Client: The target is a bacterial shikimate kinase, and the binder is a nanobody, numbered sequentially along its chain.

Target: MELAVSRNIFLTGFMGAGKSTVGRLLANLMNRPFVDLDEMIVQRENRTIADIFAAEGEKYFRDCETSVLNELYQQPVAIYATGGGIVVRDENRRTMKGIGSIVYLKTNWTTLKNRLRKSVDRPLVDPDAGWDHVKALLADRQTFYEDADIVVETDGCTPSQVAHKIASGLML

Starting binder: EVQLVESGGGQVETGGSLRLSCQASGSTYAPDFMAWFRQRPGKEREFVATIDFILNIKTYGSSVKGRFTISRDNAKSTVYLQMNSLKPEDTAVYYCYAEVRGRLSWGQGTQVTVSS

Predicted starting complex, target first:
Amino acid sequence: MELAVSRNIFLTGFMGAGKSTVGRLLANLMNRPFVDLDEMIVQRENRTIADIFAAEGEKYFRDCETSVLNELYQQPVAIYATGGGIVVRDENRRTMKGIGSIVYLKTNWTTLKNRLRKSVDRPLVDPDAGWDHVKALLADRQTFYEDADIVVETDGCTPSQVAHKIASGLML
Amino acid sequence: EVQLVESGGGQVETGGSLRLSCQASGSTYAPDFMAWFRQRPGKEREFVATIDFILNIKTYGSSVKGRFTISRDNAKSTVYLQMNSLKPEDTAVYYCYAEVRGRLSWGQGTQVTVSS
Repeated sequence: MELAVSRNIFLTGFMGAGKSTVGRLLANLMNRPFVDLDEMIVQRENRTIADIFAAEGEKYFRDCETSVLNELYQQPVAIYATGGGIVVRDENRRTMKGIGSIVYLKTNWTTLKNRLRKSVDRPLVDPDAGWDHVKALLADRQTFYEDADIVVETDGCTPSQVAHKIASGLML
Repeated sequence: EVQLVESGGGQVETGGSLRLSCQASGSTYAPDFMAWFRQRPGKEREFVATIDFILNIKTYGSSVKGRFTISRDNAKSTVYLQMNSLKPEDTAVYYCYAEVRGRLSWGQGTQVTVSS
């Protein structure tokens, strides 16, 4: 059945982009549930993602991601926070675009670095050493993230402002 | 909160080998990546190797490429650094580093000493 109804929203983005924080705010704005896809997998598997990796390996977990996405059309419309790896499979992006909108939370490297630096539990003598490899990870993943329905520039915005930008963008 | 414990350090002669391990624990989630850094005496901490859990890409610092191999054991959220053809300039404290769900953590380090 072709649906002309409200669509799901899938938040994607690099570490430090604020997917869960923005997702909860957006869910409140739109009066929709918020769902963390990783938690949905945990509930379906009745075990942690760490245990899934240990018992079955990474490929199995990636198959769980794909399986969960393929069943979402039967669930209530929701705002989803996604894990960092779900965008790598082309079929996952196609499924998300088919049942909703992919919203990439795009943040400049300088802003991401500042946020990530604040989350470090035991800073080193030189807190700037070692960020080059994190910047390279962002560059490696960027083409997968950019394959989205909406790209939201988050720099200089509070999480609430980002949520409002998403809501406004979807009304277009 | 992720806790990282390094092991496998010690003293070895030039040309020898060591295998370091780093076990991540205390997290419901898997890391996005794990990495090794080292701090040589009197030097700033420098990048050694990383493995990206999302894309399965391994990257090495130029001074260790071809001699060191990073690998992982999914069963225990453990990464290894196989260090071959060790040189005195590889003497350092080696630190494990990981990112899990937006949080970055360092281990306490393990000493590697390569004697002439």

What is the site like?

Consultant: It is largely helical, with loops contributing M15, G84, G85 and a stretch from S119 to V125. It mixes acidic residues such as D38 and E39, basic ones such as R141, and nonpolar ones such as V134 and L137. All structures and binding outcomes here are computed predictions, and none has been measured.

Client: What happens with F to K at position 33 and R to K at position 103?

Consultant: The mutant ranks far lower than the baseline, our best design so far, and has no reliable pose. Binder F33 in CDR1 rests against target M15, H133, V134 and L137, while binder R103 only grazes target S119. Putting a charge on that mostly nonpolar patch is the likelier problem, though the changes are not separated.

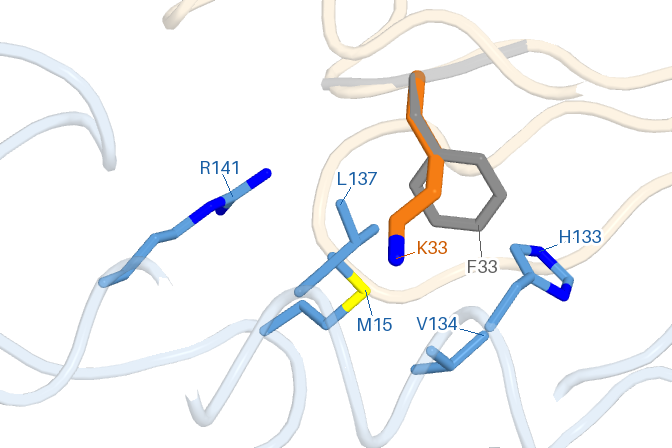
F to K at position 33, overlaid on the baseline pose near target M15, H133, V134 and L137, with the old side chain gray, the new orange and target residues blue. The close-ups each come from a single predicted structure, whose polar contacts are dashed; the text follows the consensus of the predictions, so the two can differ.

Client: And G to N at position 102?

Consultant: Predicted binding is reduced, and the pose becomes uncertain. Binder G102 in CDR3 only brushes target M15, L116 and S119, so its contacts do not explain the drop.

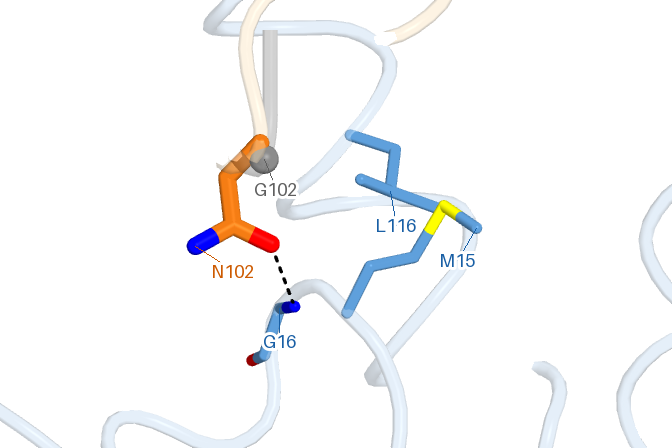
G to N at position 102, with target M15, G16 and L116.

Client: What about Y to W at position 29?

Consultant: It scores far below the baseline, with no dependable pose. Binder Y29 in CDR1 hydrogen-bonds to target E39 and packs against target I49. Tryptophan is bulkier and lacks the hydroxyl, so it probably cannot reproduce that fit.

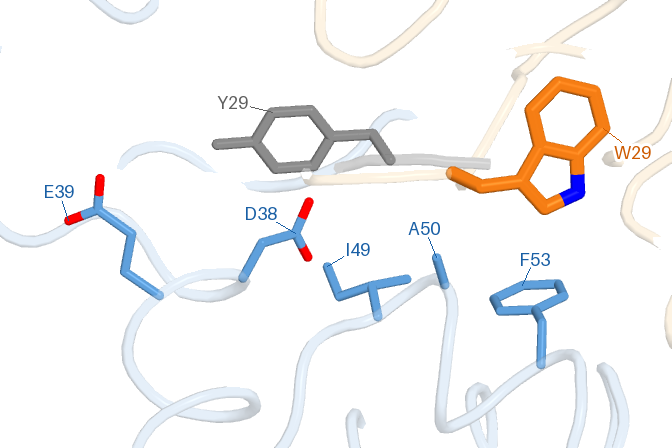
Y to W at position 29, with target D38, E39 and I49.

Client: How do T to Y at position 28 and F to Y at position 53 fare?

Consultant: Predicted binding is greatly improved, and this becomes the baseline. Binder Y28 keeps the threonine's contact with target T48 and its backbone hydrogen bonds to target I49 and A50. It adds packing against target E39 and V42 and a hydrogen bond to E39. Binder position 53 in CDR2 skims target E58 and R62 with either ring, and binder D32 loses its salt bridge to target R141. The new contacts point to Y28, but neither change is tested alone.

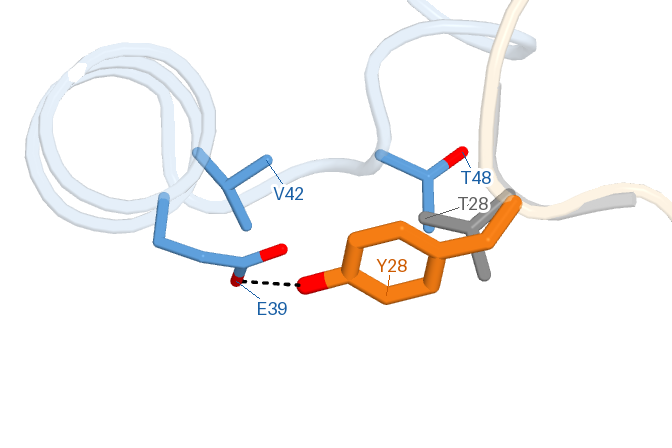
T to Y at position 28, with target E39, V42 and T48.

Client: What does Y to A at position 29 do?

Consultant: The mutant ranks much worse and has no trustworthy pose. Alanine offers neither a hydroxyl for target E39 nor a ring for target I49. With both a larger and a smaller residue faring badly, tyrosine's particular shape and chemistry seem to matter.

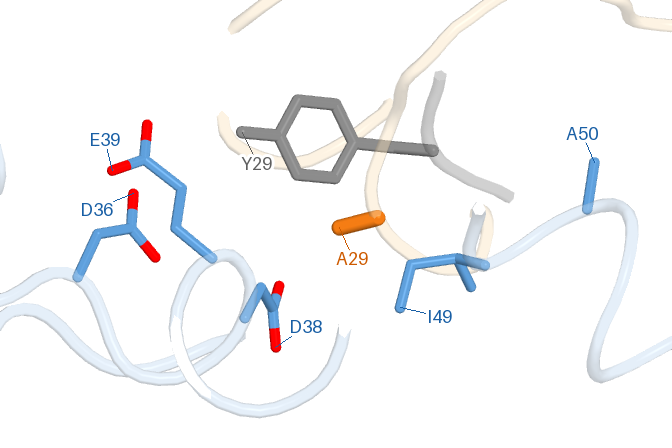
Y to A at position 29, with target E39, I49 and A50.

Client: Suppose we take D to Q at position 52 and E to R at position 99?

Consultant: That pair is far inferior by the score, and its placement is uncertain. Binder D52 in CDR2 forms a salt bridge with target R141 and touches L137, while binder E99 in CDR3 lies against target M15. Removing the acid and adding a positive charge near R141 could each hurt.

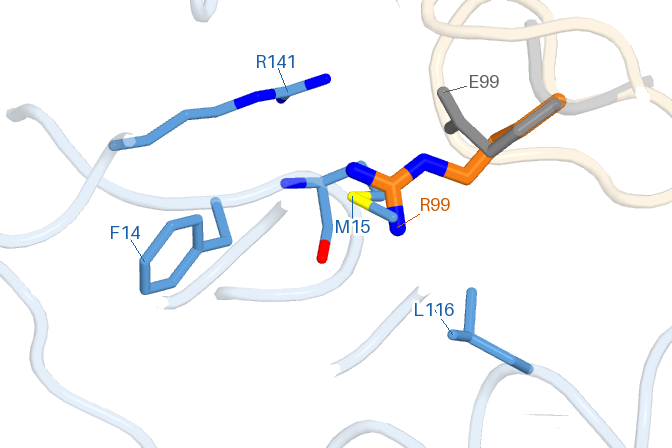
E to R at position 99, overlaid on the baseline pose near target M15, L116 and R141.

Client: And I to K at position 57 with L to Q at position 104?

Consultant: This mutant scores above the baseline and replaces it. Binder K57 in CDR2 still lies against target D140, as the isoleucine does, but adds a salt bridge to it. In CDR3, binder Q104 trades the leucine's packing on target L116 for hydrogen bonds to target S119 and the backbone of R115. Both give polar groups a partner, so either could contribute.

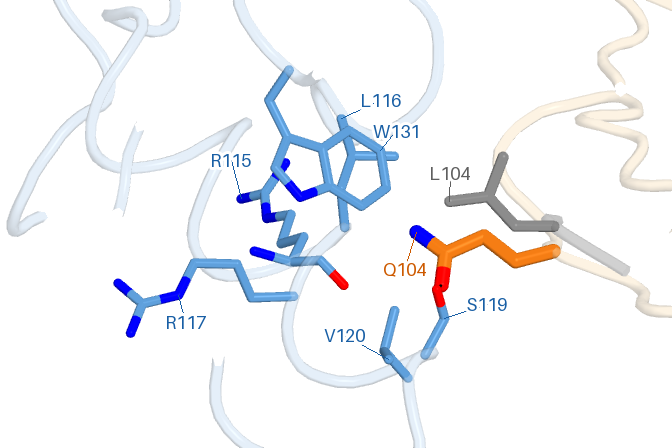
L to Q at position 104, with target R115, L116 and S119.

Client: What about A to Y at position 30 and L to E at position 55?

Consultant: Predicted binding is sharply reduced, with no reliable pose. Binder A30 sits against target F53, where tyrosine may be too large. Binder L55 in CDR2 packs against target V88, D140, R141 and F144, so glutamate would put a charge beside nonpolar side chains and another acid. Either could be responsible.

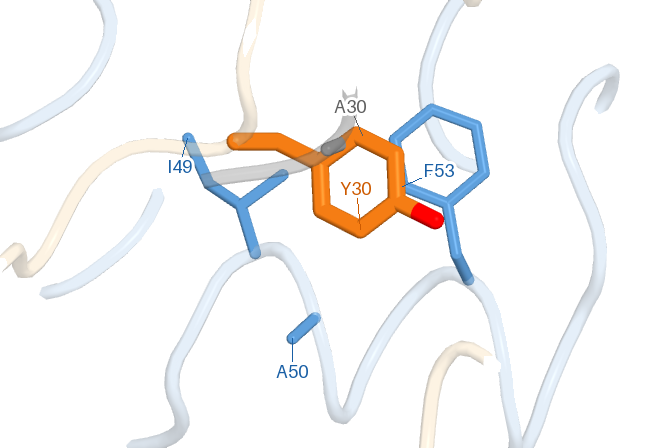
A to Y at position 30, with target I49, A50 and F53.

Client: How about Y to W at position 29 together with I to V at position 54?

Consultant: It ranks far lower. Binder W29 loses the hydrogen bond to target E39 and the packing on I49, only grazing target A50 and F53. Neighboring binder Y28 also loses its contacts with target V42, T48 and I49. In CDR2, binder V54 keeps target G85 and R141 but exchanges G84 for V88. Since tryptophan alone already fares badly, the valine may not be at fault.

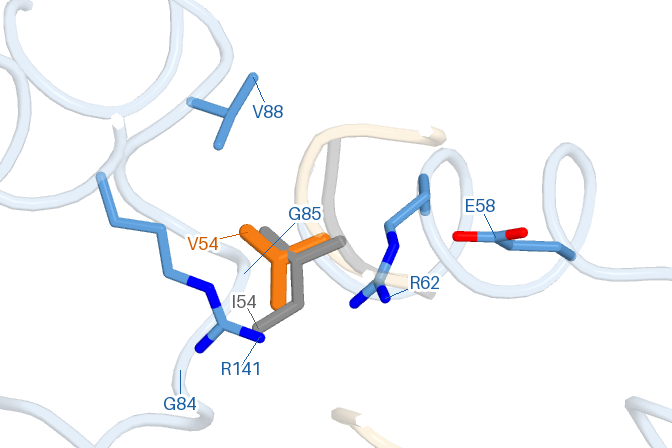
I to V at position 54, with target G84, G85, V88 and R141.

Client: And Y to R at position 29 with I to E at position 54?

Consultant: The mutant scores well below the baseline and cannot be placed with confidence. Arginine might in principle pair with target E39, but it gives up the ring against target I49. Binder I54 lies close against target G84, G85 and R141, where a carboxylate may be costly to bury. The two effects cannot be told apart.

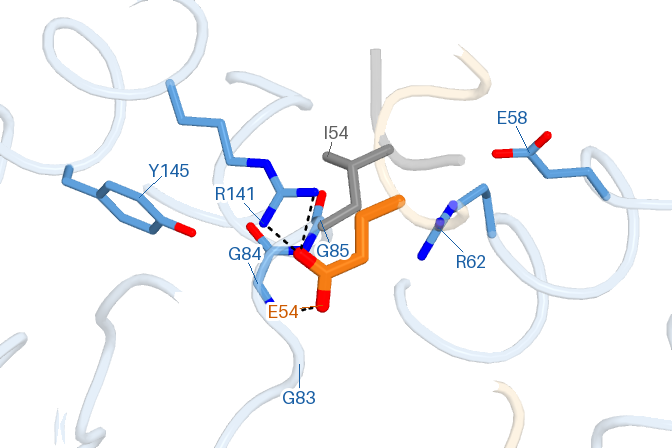
I to E at position 54, with target G84, G85 and R141.

Client: What follows from Y to N at position 28 and Y to V at position 29?

Consultant: Predicted binding is heavily reduced, and no convincing pose emerges. Both binder tyrosines hydrogen-bond to target E39, and between them they cover target V42, T48 and I49. The shorter replacements probably cannot span that surface.

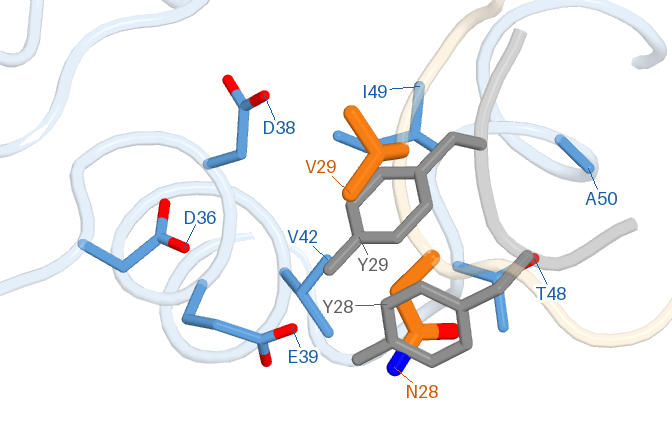
Y to N at position 28 and Y to V at position 29, with target E39, V42, T48 and I49.

Client: What about A to P at position 30 and R to M at position 101?

Consultant: This one ranks far worse. Binder P30 keeps the contact with target F53 and adds I49. In CDR3, however, binder M101 rests on target M15 and gives up the arginine's salt bridges to target D36 and D38. Binder Y29 also loses its hydrogen bond to target E39. The missing charge pairing is a plausible cause, though proline may disturb CDR1 too.

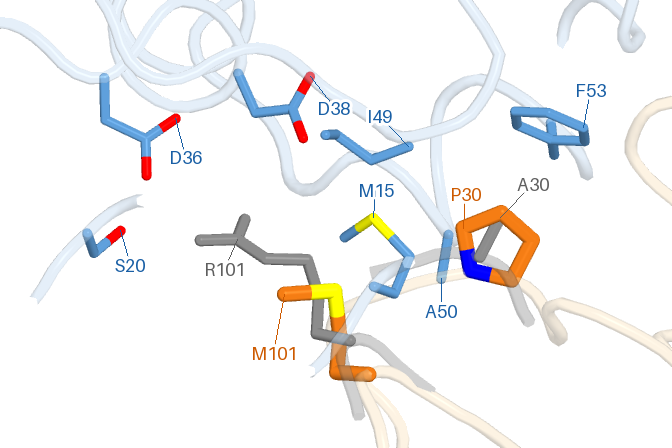
A to P at position 30 and R to M at position 101, with target M15, D36, D38 and F53.

Client: And Y to G at position 28 with Y to R at position 53?

Consultant: By the score it is greatly inferior, and the pose is unreliable. Glycine removes the ring lying on target E39, V42 and T48, and may loosen the backbone that bonds to target I49 and A50. Binder Y53 has little contact to lose, but arginine would bring a like charge near target R62.

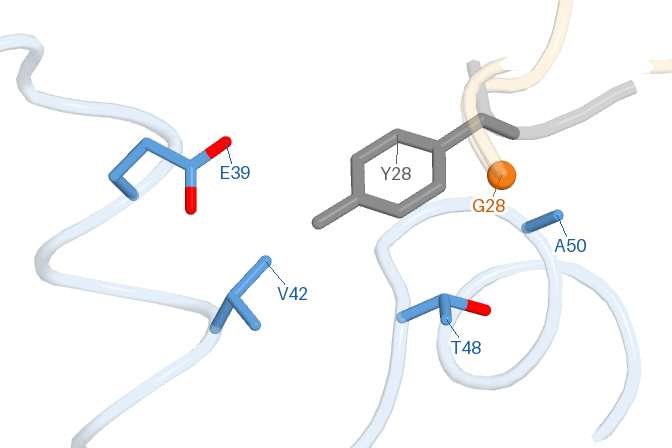
Y to G at position 28, with target E39, V42 and T48.

Client: What does E to M at position 99 give?

Consultant: It ranks higher and becomes the baseline. Binder E99 packs against target M15, whereas M99 also reaches target L116 and W131. A flexible, uncharged side chain appears to suit this nonpolar cluster better than an acid. Some contacts shift elsewhere, with binder F33 gaining target H133 and binder F37 moving from target W131 to G130.

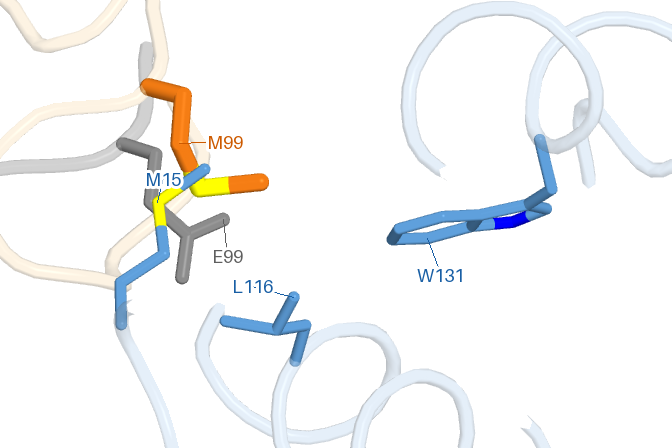
E to M at position 99, with target M15, L116 and W131.

Client: How do I to N at position 54 and L to W at position 55 compare?

Consultant: They score far below the baseline, without a credible pose. Asparagine puts a polar group where binder I54 meets target G84, G85 and R141. Tryptophan may overfill the space binder L55 occupies by target V88, D140 and F144. Either or both could explain it.

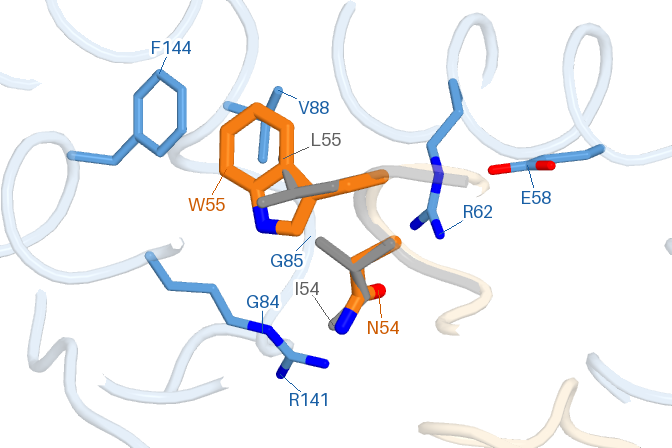
I to N at position 54 and L to W at position 55, overlaid on the baseline pose near target G84, G85, V88 and F144.

Client: And D to N at position 52?

Consultant: Predicted binding is much reduced, and the pose is uncertain. Asparagine is about the size of binder D52 but cannot form its salt bridge with target R141. This isolated change suggests that the charge matters, which also fits the earlier glutamine mutant.

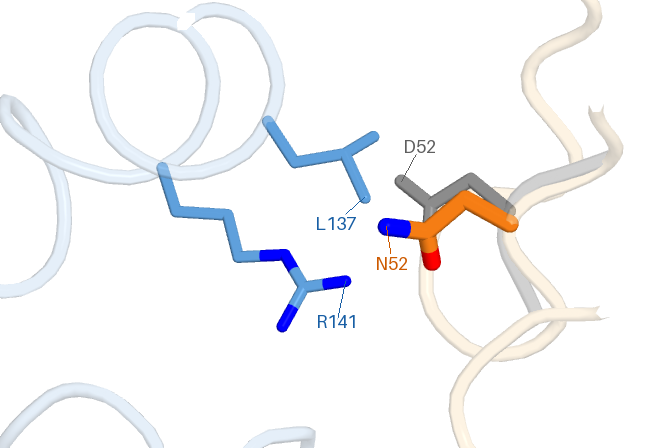
D to N at position 52, overlaid on the baseline pose near target L137 and R141.

Client: What about A to V at position 30 and G to N at position 102?

Consultant: Predicted binding is essentially unchanged, so the baseline stays. Binder V30 touches target I49 as well as F53, and binder N102 only brushes target M15 and G16. Elsewhere, gains and losses may cancel, as binder Y97 picks up target W131 while binder M99 loses it. The contacts do not show why asparagine is tolerated here but not in the starting design.

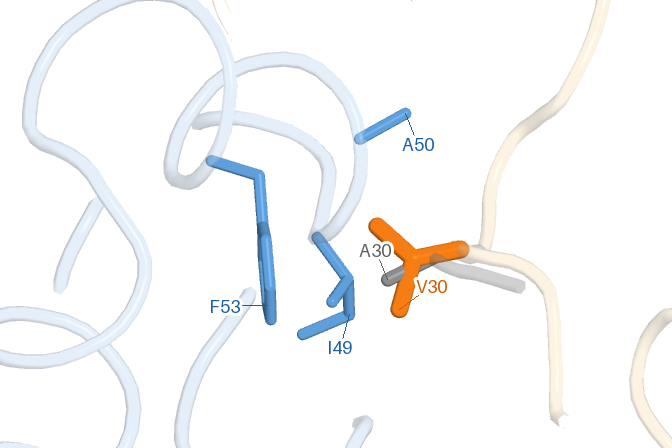
A to V at position 30, with target I49, A50 and F53.

Client: And G to S at position 102?

Consultant: It ranks about level with the baseline and is not kept. Binder S102 hydrogen-bonds to the backbone of target G16 and, through its own backbone, to target S119. Those gains may be offset, since binder F33 loses target H133, binder M99 loses target W131, and binder Q104 loses a hydrogen bond to the backbone of target R117.

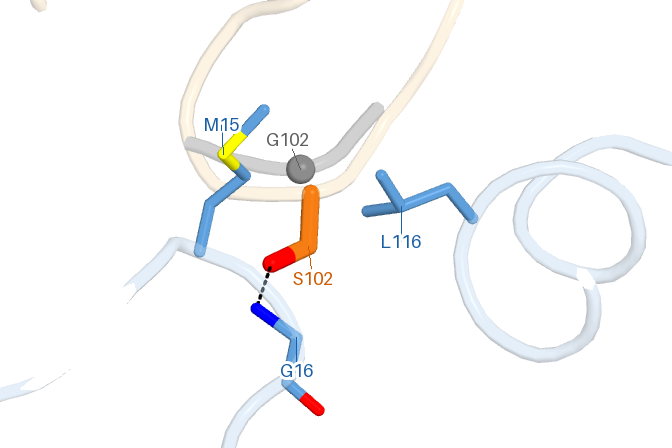
G to S at position 102, with target M15, G16 and L116.

Client: Which design is best overall?

Consultant: The one carrying T to Y at position 28, F to Y at position 53, I to K at position 57, E to M at position 99 and L to Q at position 104. It scores far above the start, and its predicted interface is confident.

Final binder: EVQLVESGGGQVETGGSLRLSCQASGSYYAPDFMAWFRQRPGKEREFVATIDYILNKKTYGSSVKGRFTISRDNAKSTVYLQMNSLKPEDTAVYYCYAMVRGRQSWGQGTQVTVSS

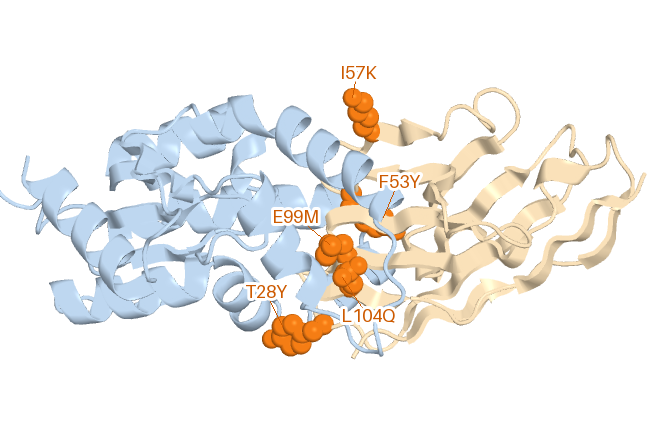
The final complex, with the target pale blue, the binder pale orange and side chains that differ from the start as orange spheres.

Client: So what does this target want from a binder?

Consultant: The predictions favor tyrosines at binder positions 28 and 29, bonding to target E39 and covering the surface around V42, T48 and I49. They favor nonpolar side chains at the target's M15 region, namely binder F33 and M99, with aliphatic binder I54 and L55 by target G85, V88 and F144.

They also favor matched charges: binder D52 with target R141, binder R101 with target D36 and D38, and binder K57 with target D140. Binder Q104 supplies hydrogen bonds to the target backbone around L116 to D121. The evidence is most direct for positions 29, 52 and 99, since the others change only in pairs.

The predictions argue against replacing binder Y29 or neutralizing D52, and, less directly, against charges on the nonpolar patches or bulky rings at binder positions 30 and 55. Extra contacts, as at binder position 102, bring no predicted gain when others are lost alongside them.